Side-chain substitutions in a nanobody designed against myotrophin

The starting design was a 112-residue nanobody (VHH), modelled with all three CDRs and part of its framework against myotrophin from Dinophyceae. Everything said here about binding comes from computed structures and outcomes, with nothing measured.

Target sequence: MDKVAKQLDKGTDINVQDCMGETPLFWAVTGEAVDYLVREGAEIEHRNSLCGCSAFYKFASQGQHKTLKALARHLKKAGVLDKYVDEASSITQRSPLHAAAHNGFVHTVKELLSMGADKDMQDYLGKTALDLARNRGFEEVLRC

Starting nanobody: EVQLVESGGGLVQAGGSLRLSCVASGISIRDNTLAWYRQPPGNERDWVATINELGTDYADSVKGRFTVSRDNAKNTLYLQMNSLEPEDTATYYCWDFDTMIWGQGTLVTVSS

The predicted pose of the binder on its target:
């Protein structure tokens, strides 16, 4: 929040990019911050310049289930949520569900499944999200 | 909290060597796809090297001079830099593709 607030002082472009091509939306840490930024014109489909990754992917990969849920509502309203739910990293072929499961982020896994995430997708090694969770012993993820 | 912290940078003469470290905390880097990037003064970040389960890959400008590796027991990513040139002067960052997290960077200055 402090980094977002500092970037949004009066007169600052809400879509200003840092050296990685990330906008303030990428740095939100609460659902309320996501809602505020979108109301103020944040580009919800913006991708960083380094890996082409969306804020949706970032939130899933970092276990930020509340920001993910808030962003998903806006993507759904814009008619594009399905584009992001299963969009895999071009580097790892890991979906948002892979990323959340691999790190044991149970609430984020639940949010993604509620959005219709495809649990049978395979990463660059042929592994599903559940395979990654099993490899690390994340029992609660496995029960999802 | 999840962090990547780089260290090992400094001033070195051309032809010298340095080893950079990136220690992860709050996450395991085991089986992650990890990378080193560098940002020369006044320029954009450039890809340097990547390591994953299938192996390693390097930018053409560093092939044969730099080696990326990791020690899963120490949760640490390394970059061994040999035969350094002034053009290698940059802030070096580690990056985790699986979490989209950057380290804070460590400055390497190569003097001629």

Numbering runs sequentially along each chain, without an antibody scheme. CDR1 lay against target R94, H102, N135 and R136, and CDR2 rested on target Y124 and L125. CDR3 stretched from target C51 and Y57 across Q62 to R94, while framework residues covered target M20 and L50. Each candidate was made from, and compared with, the best design so far, called the parent. Substitutions always refer to the nanobody.

1. F97->Y + M100->P changed two CDR3 residues: F97 had packed against target C51 and I91, and M100 against C53, Y57 and K58. The pair was predicted to be harmless, with no gain, and the parent stayed. Y97 touched only I91, while P100 kept Y57 and K58 and reached L50 and C51, so the shifts in packing may have cancelled out.

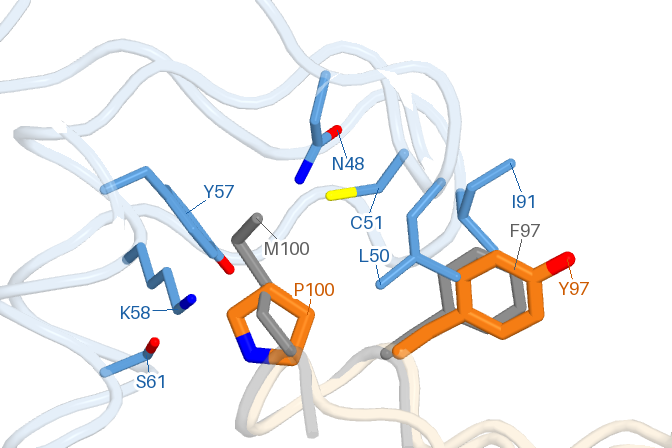
F97->Y and M100->P beside target L50, C51, Y57, K58 and I91, with old side chains gray, new ones orange and target residues blue. Only one of the repeated predictions is pictured each time, with dashes for its possible hydrogen bonds; the text counts only contacts that most of the models share.

2. T99->H replaced a CDR3 threonine whose backbone hydrogen-bonded to target S61 and Q62. The modelled interface improved, and this became the parent. H99 lay against target Q62, N103 and F105, suggesting that the larger polar ring filled space threonine could not reach.

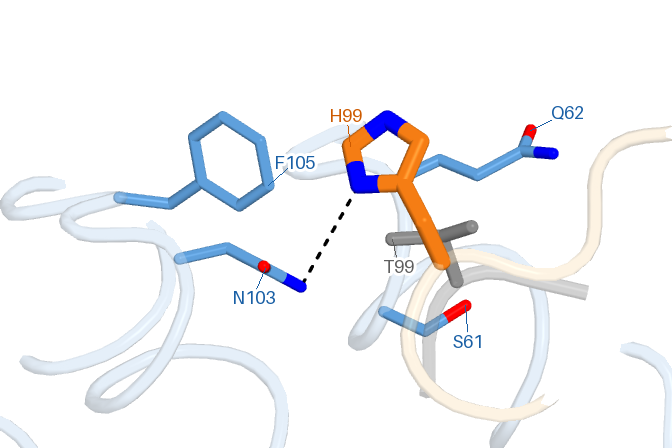
T99->H with target S61, Q62, N103 and F105.

3. W95->M + M100->V altered CDR3 where W95 touched target L50 and M100 touched C53, Y57 and K58. This candidate ranked better and was carried forward. M95 reached target M20 as well as L50, and V100 sat on C51, Y57 and K58, keeping the backbone hydrogen bond to Q62. Nanobody E53 also gained a salt bridge to target R94, and nanobody R45 a hydrogen bond to the backbone of target C19. Smaller hydrophobic side chains may have let the surfaces settle together, though neither substitution was tested alone.

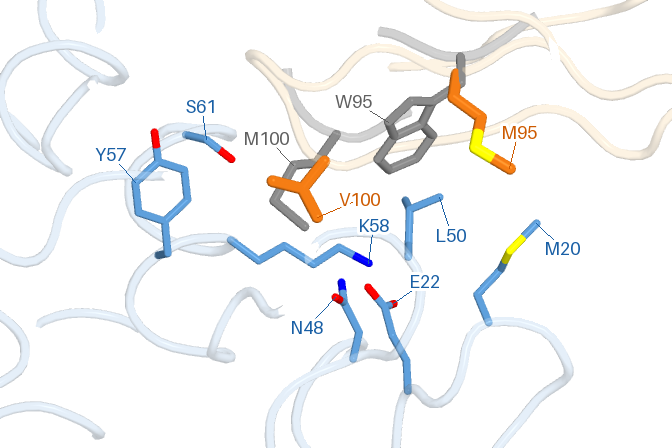
W95->M and M100->V with target M20, L50, Y57 and K58.

4. N32->R + H99->L exchanged a CDR1 asparagine hydrogen-bonded to target H102 and R136, and the histidine that by now hydrogen-bonded to target N103. The modelled interface deteriorated sharply, so both were discarded. R32 bonded to N103 but brought its positive charge close to R136, and L99 packed on N103 and F105 without a side-chain hydrogen bond. Repulsion, the lost polar contacts or both could have been responsible.

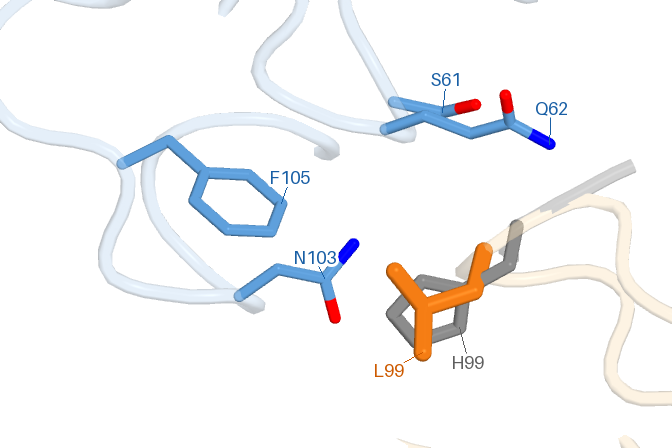
H99->L with target S61, Q62, N103 and F105.

5. E53->Q removed the charge from a CDR2 residue that formed a salt bridge with target R94, touched L125 and bonded through its backbone to Y124. The ranking was essentially unchanged, and E53 was retained. Q53 kept the Y124 and L125 contacts, so this salt bridge appeared dispensable.

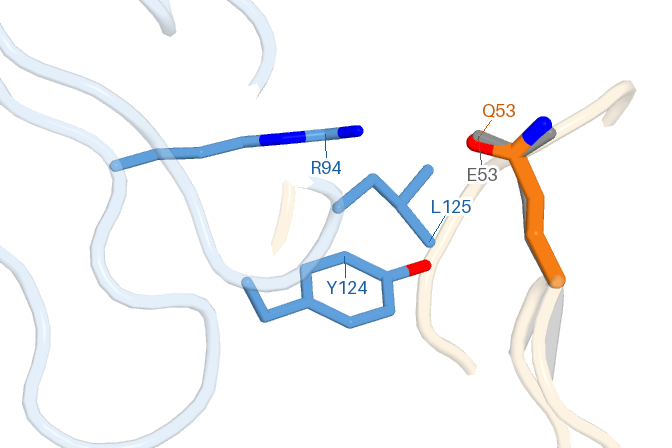
E53->Q with target R94, Y124 and L125.

6. E53->M + D98->S replaced both acids paired with target R94; D98, in CDR3, also touched target H102 and bonded through its backbone to N103. The candidate ranked far worse and was dropped. No reliable binding pose emerged, so there were no new contacts to read. Since E53 could spare its charge, losing D98, or both acids together, was the likelier problem.

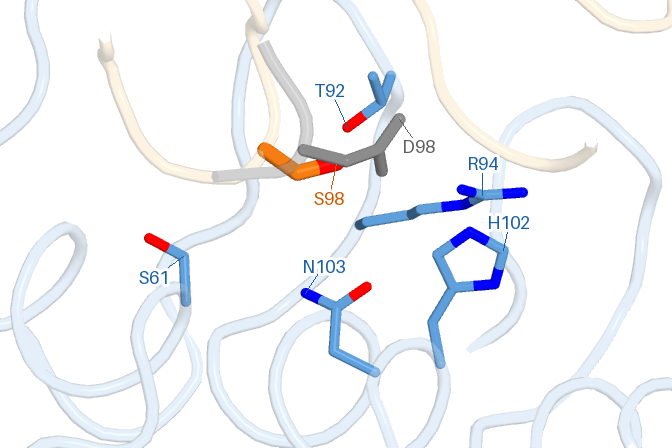
D98->S laid onto the parent's pose, with target R94, H102 and N103.

7. L54->Y put an aromatic ring in CDR2 where leucine rested on target Y124 and L125. It was predicted to be harmful, and leucine stayed. Y54 touched the same residues, but nanobody N52 and E53 lost their contacts with Y124, as though the added bulk had displaced the loop.

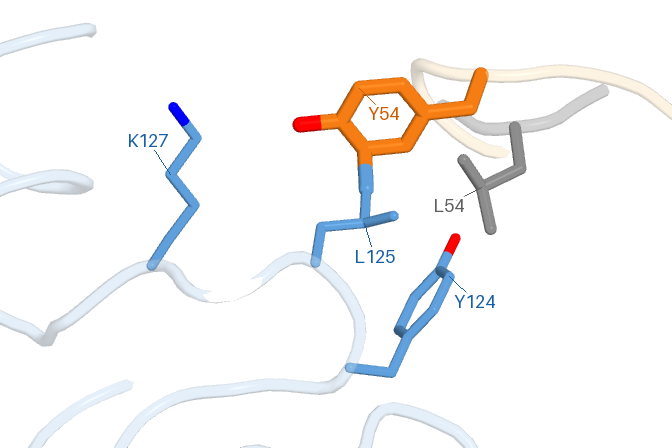
L54->Y with target Y124, L125 and K127.

8. E53->S + D98->S put small hydroxyl side chains in place of the two salt-bridge partners of target R94. The result ranked far below the parent, which was kept. Again the model could not place the nanobody with confidence. Neither methionine nor serine at 53 had worked alongside S98, consistent with R94 needing an acidic partner.

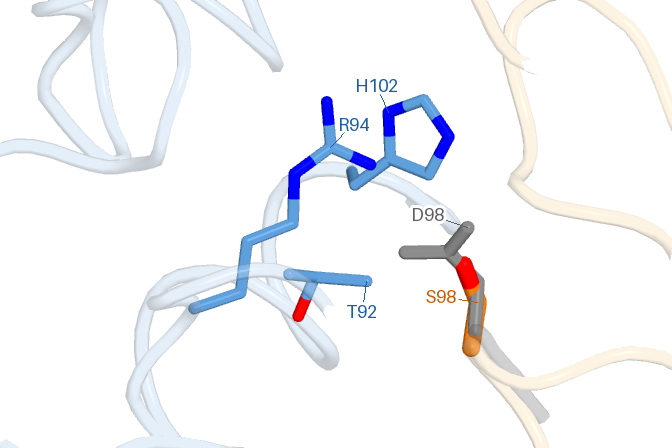
D98->S overlaid on the parent's pose, with target T92, R94 and H102.

9. T33->V swapped a hydroxyl for a methyl on a CDR1 residue that touched target T92. The modelled interface held steady, and the substitution was not adopted. V33 kept T92 and reached Y124, suggesting that the small branched shape mattered more than the hydroxyl.

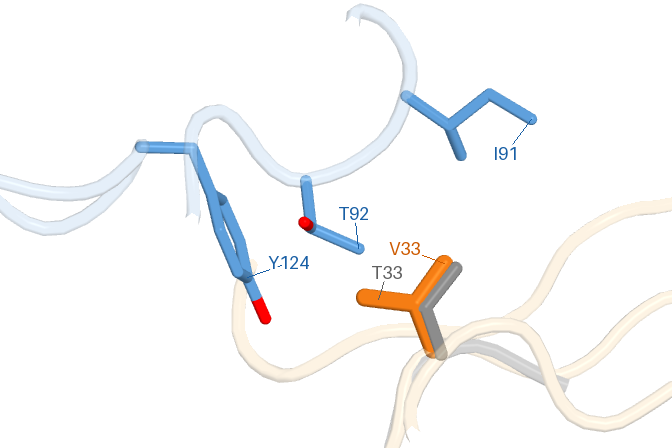
T33->V with target I91, T92 and Y124.

10. S28->R + N32->D changed CDR1 around target R136, which S28 only grazed in the parent and N32 hydrogen-bonded along with target H102. The pair was predicted to be helpful and became the new parent. D32 kept the H102 bond and formed a salt bridge with R136, while R28 bonded to R136 through its backbone despite the like charges. Charge pairing at 32 was a plausible reason and fitted the poor showing of R32, but no candidate isolated it.

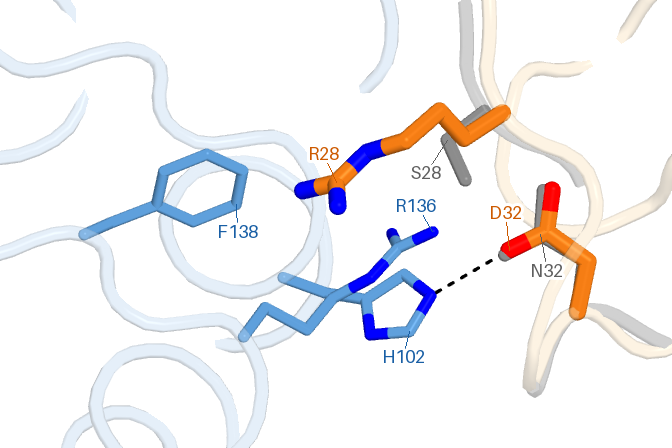
S28->R and N32->D with target H102, R136 and F138.

11. F97->R introduced a charge where the CDR3 phenyl ring lay on target C51 and I91. On its own this made the modelled interface deteriorate badly, so F97 remained. R97 hardly reached either residue. That nonpolar patch probably needed a ring to cover it and offered little to a charged group.

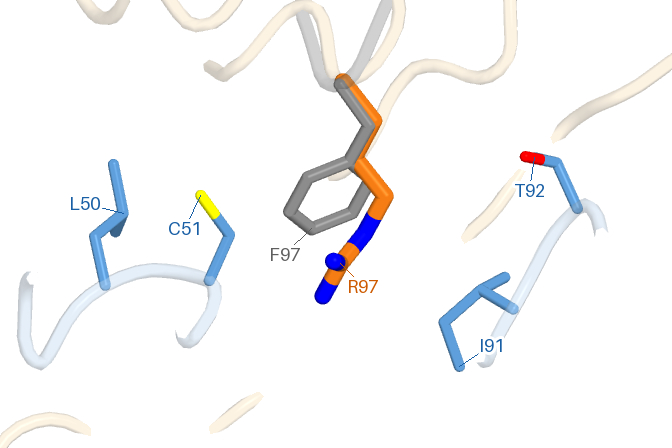
F97->R with target L50, C51, I91 and T92.

12. R28->T + V100->A shortened a residue whose backbone bonded to target R136 and another that packed against target Y57 and K58. The candidate ranked much worse and was set aside. T28 made little contact with R136, and A100 lost Y57 while keeping K58 and the backbone bond to Q62. Methionine, proline and valine had all reached Y57, so alanine may have been too small, although position 28 could share the blame.

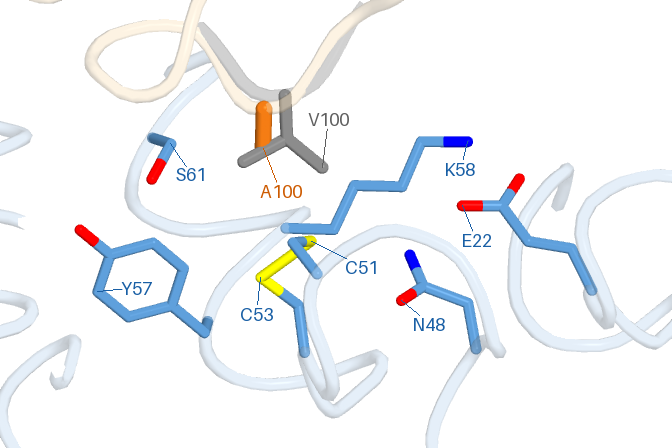
V100->A with target C51, C53, Y57, K58 and S61.

13. T33->N + N52->Y involved the CDR1 contact with target T92 and a CDR2 contact with target Y124. Together they were predicted to be very harmful, and neither was kept. N33 added a hydrogen bond to Y124, Y52 packed on it, and nanobody E53 gained a salt bridge to target K127, but L54 came away from Y124. Crowding was possible, though the contacts did not explain so large a drop.

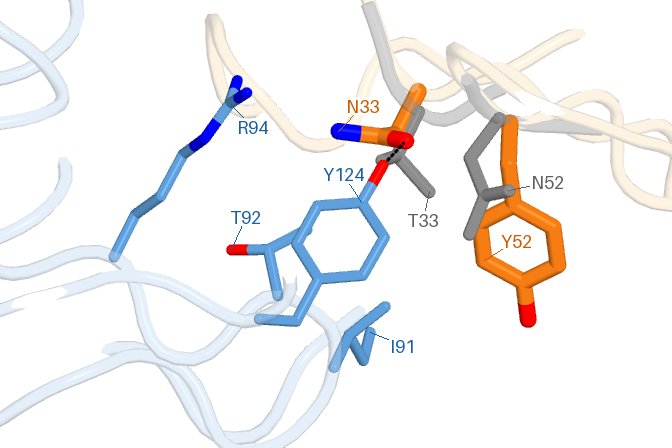
T33->N and N52->Y with target I91, T92, R94 and Y124.

14. M95->Y + D98->R enlarged the residue on target L50 and reversed the charge of the one paired with target R94. This ranked far worse, leaving the parent in place. The prediction gave no trustworthy pose. An arginine facing R94 would be expected to repel it, in line with the other candidates lacking D98, but Y95 may also have contributed.

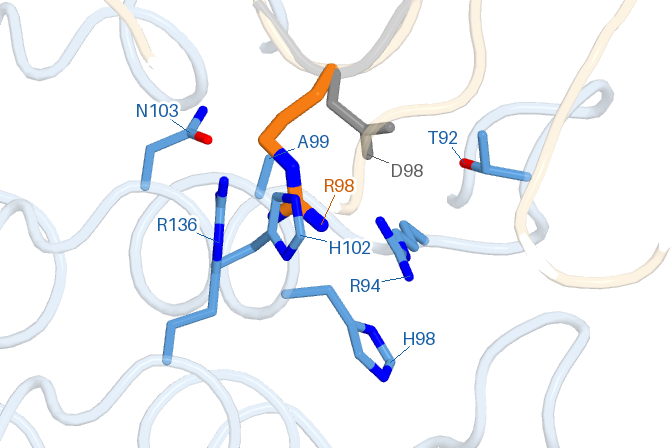
D98->R placed on the parent's pose, with target R94, H102, N103 and R136.

15. E53->Y + L54->I changed the CDR2 pair lying on target Y124 and L125, where E53 also reached R94. The modelled interface deteriorated greatly, and the pair was rejected. Y53 kept L125 but lost the salt bridge and the backbone bond to Y124; I54 kept leucine's contacts, and nanobody N52 gained a hydrogen bond to Y124. Because Q53 had managed without the salt bridge, altered loop shape seemed the likelier cause.

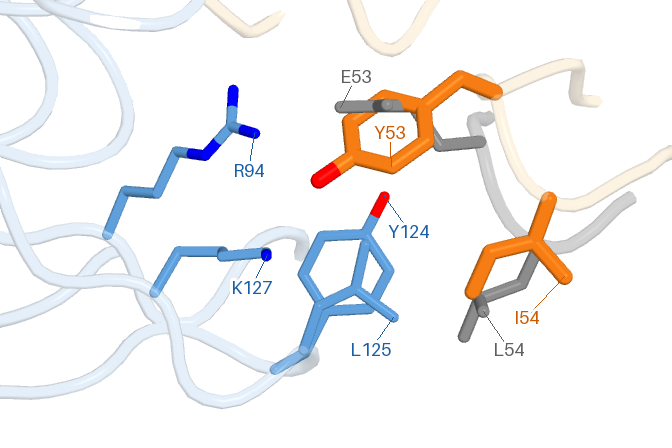
E53->Y and L54->I with target R94, Y124, L125 and K127.

16. N52->D + F97->Y added a charge to the residue on target Y124 and a hydroxyl to the ring on target C51 and I91. The candidate ranked far worse and went no further. Both residues kept their partners, and only the hydrogen bond from nanobody R45 to the backbone of target S49 disappeared, which hardly explained the result. Y97 had been tolerated in candidate 1, casting some suspicion on D52, although the background differed.

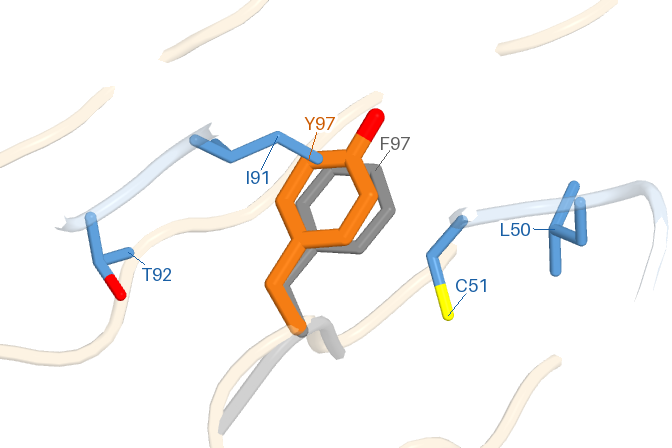
F97->Y with target L50, C51, I91 and T92.

17. R30->G + N52->A trimmed a CDR1 residue whose backbone bonded to target R136 and the CDR2 residue against target Y124. The prediction was strongly harmful, and the parent stood. Both new residues nearly lost contact, and nanobody E53 lost its bonds to target R94 and Y124, although D31 gained a salt bridge to R136. A more flexible CDR1 and poorer packing in CDR2 may both have played a part.

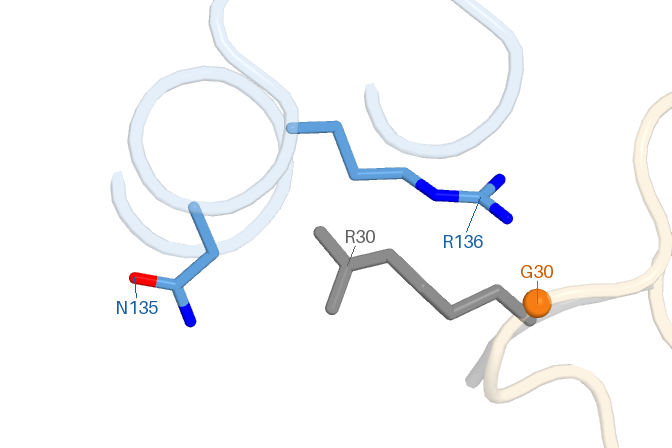
R30->G with target N135 and R136.

The best design overall was candidate 10, carrying S28->R + N32->D + W95->M + T99->H + M100->V. It ranked far better than the start, and its interface was predicted with confidence.

Final nanobody: EVQLVESGGGLVQAGGSLRLSCVASGIRIRDDTLAWYRQPPGNERDWVATINELGTDYADSVKGRFTVSRDNAKNTLYLQMNSLEPEDTATYYCMDFDHVIWGQGTLVTVSS

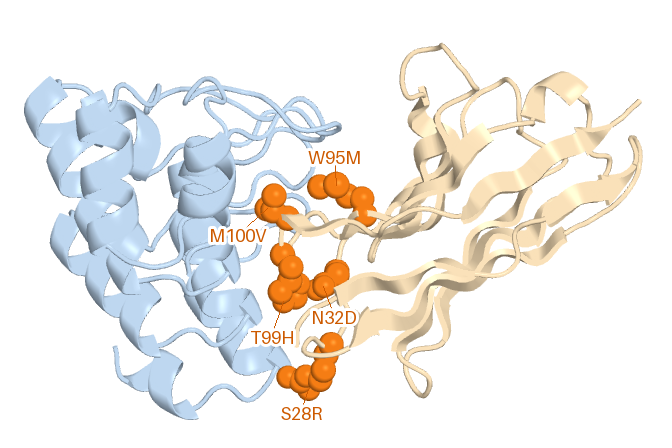
The final complex, with the target pale blue, the nanobody pale orange and the side chains that differ from the start as orange spheres.

The predictions favored acids facing the target's arginines: nanobody D98 at R94 and D32 at R136. Every candidate lacking D98 lost its pose, though each had a second substitution. Position 53 took glutamate or glutamine equally well, and histidine was favored at 99, beside target Q62 and N103.

For the nonpolar contacts, the models favored an aromatic ring at nanobody 97 over target C51 and I91, and moderately sized hydrophobic residues at 95 on target L50 and at 100 on target Y57 and K58. Target T92 suited a small branched residue at 33, while target Y124 and L125 suited the original N52 and L54. Nanobody R28 and R30 held target R136 through their backbones, and framework R45, Y93 and W102 covered target M20.

The clearest things to avoid were arginine at nanobody 97 and tyrosine at 54. On the weaker evidence of paired substitutions, the predictions also disfavored positive charge at 32 or 98, tyrosine at 53, replacing N52, and cutting 30 or 100 down to the smallest side chains.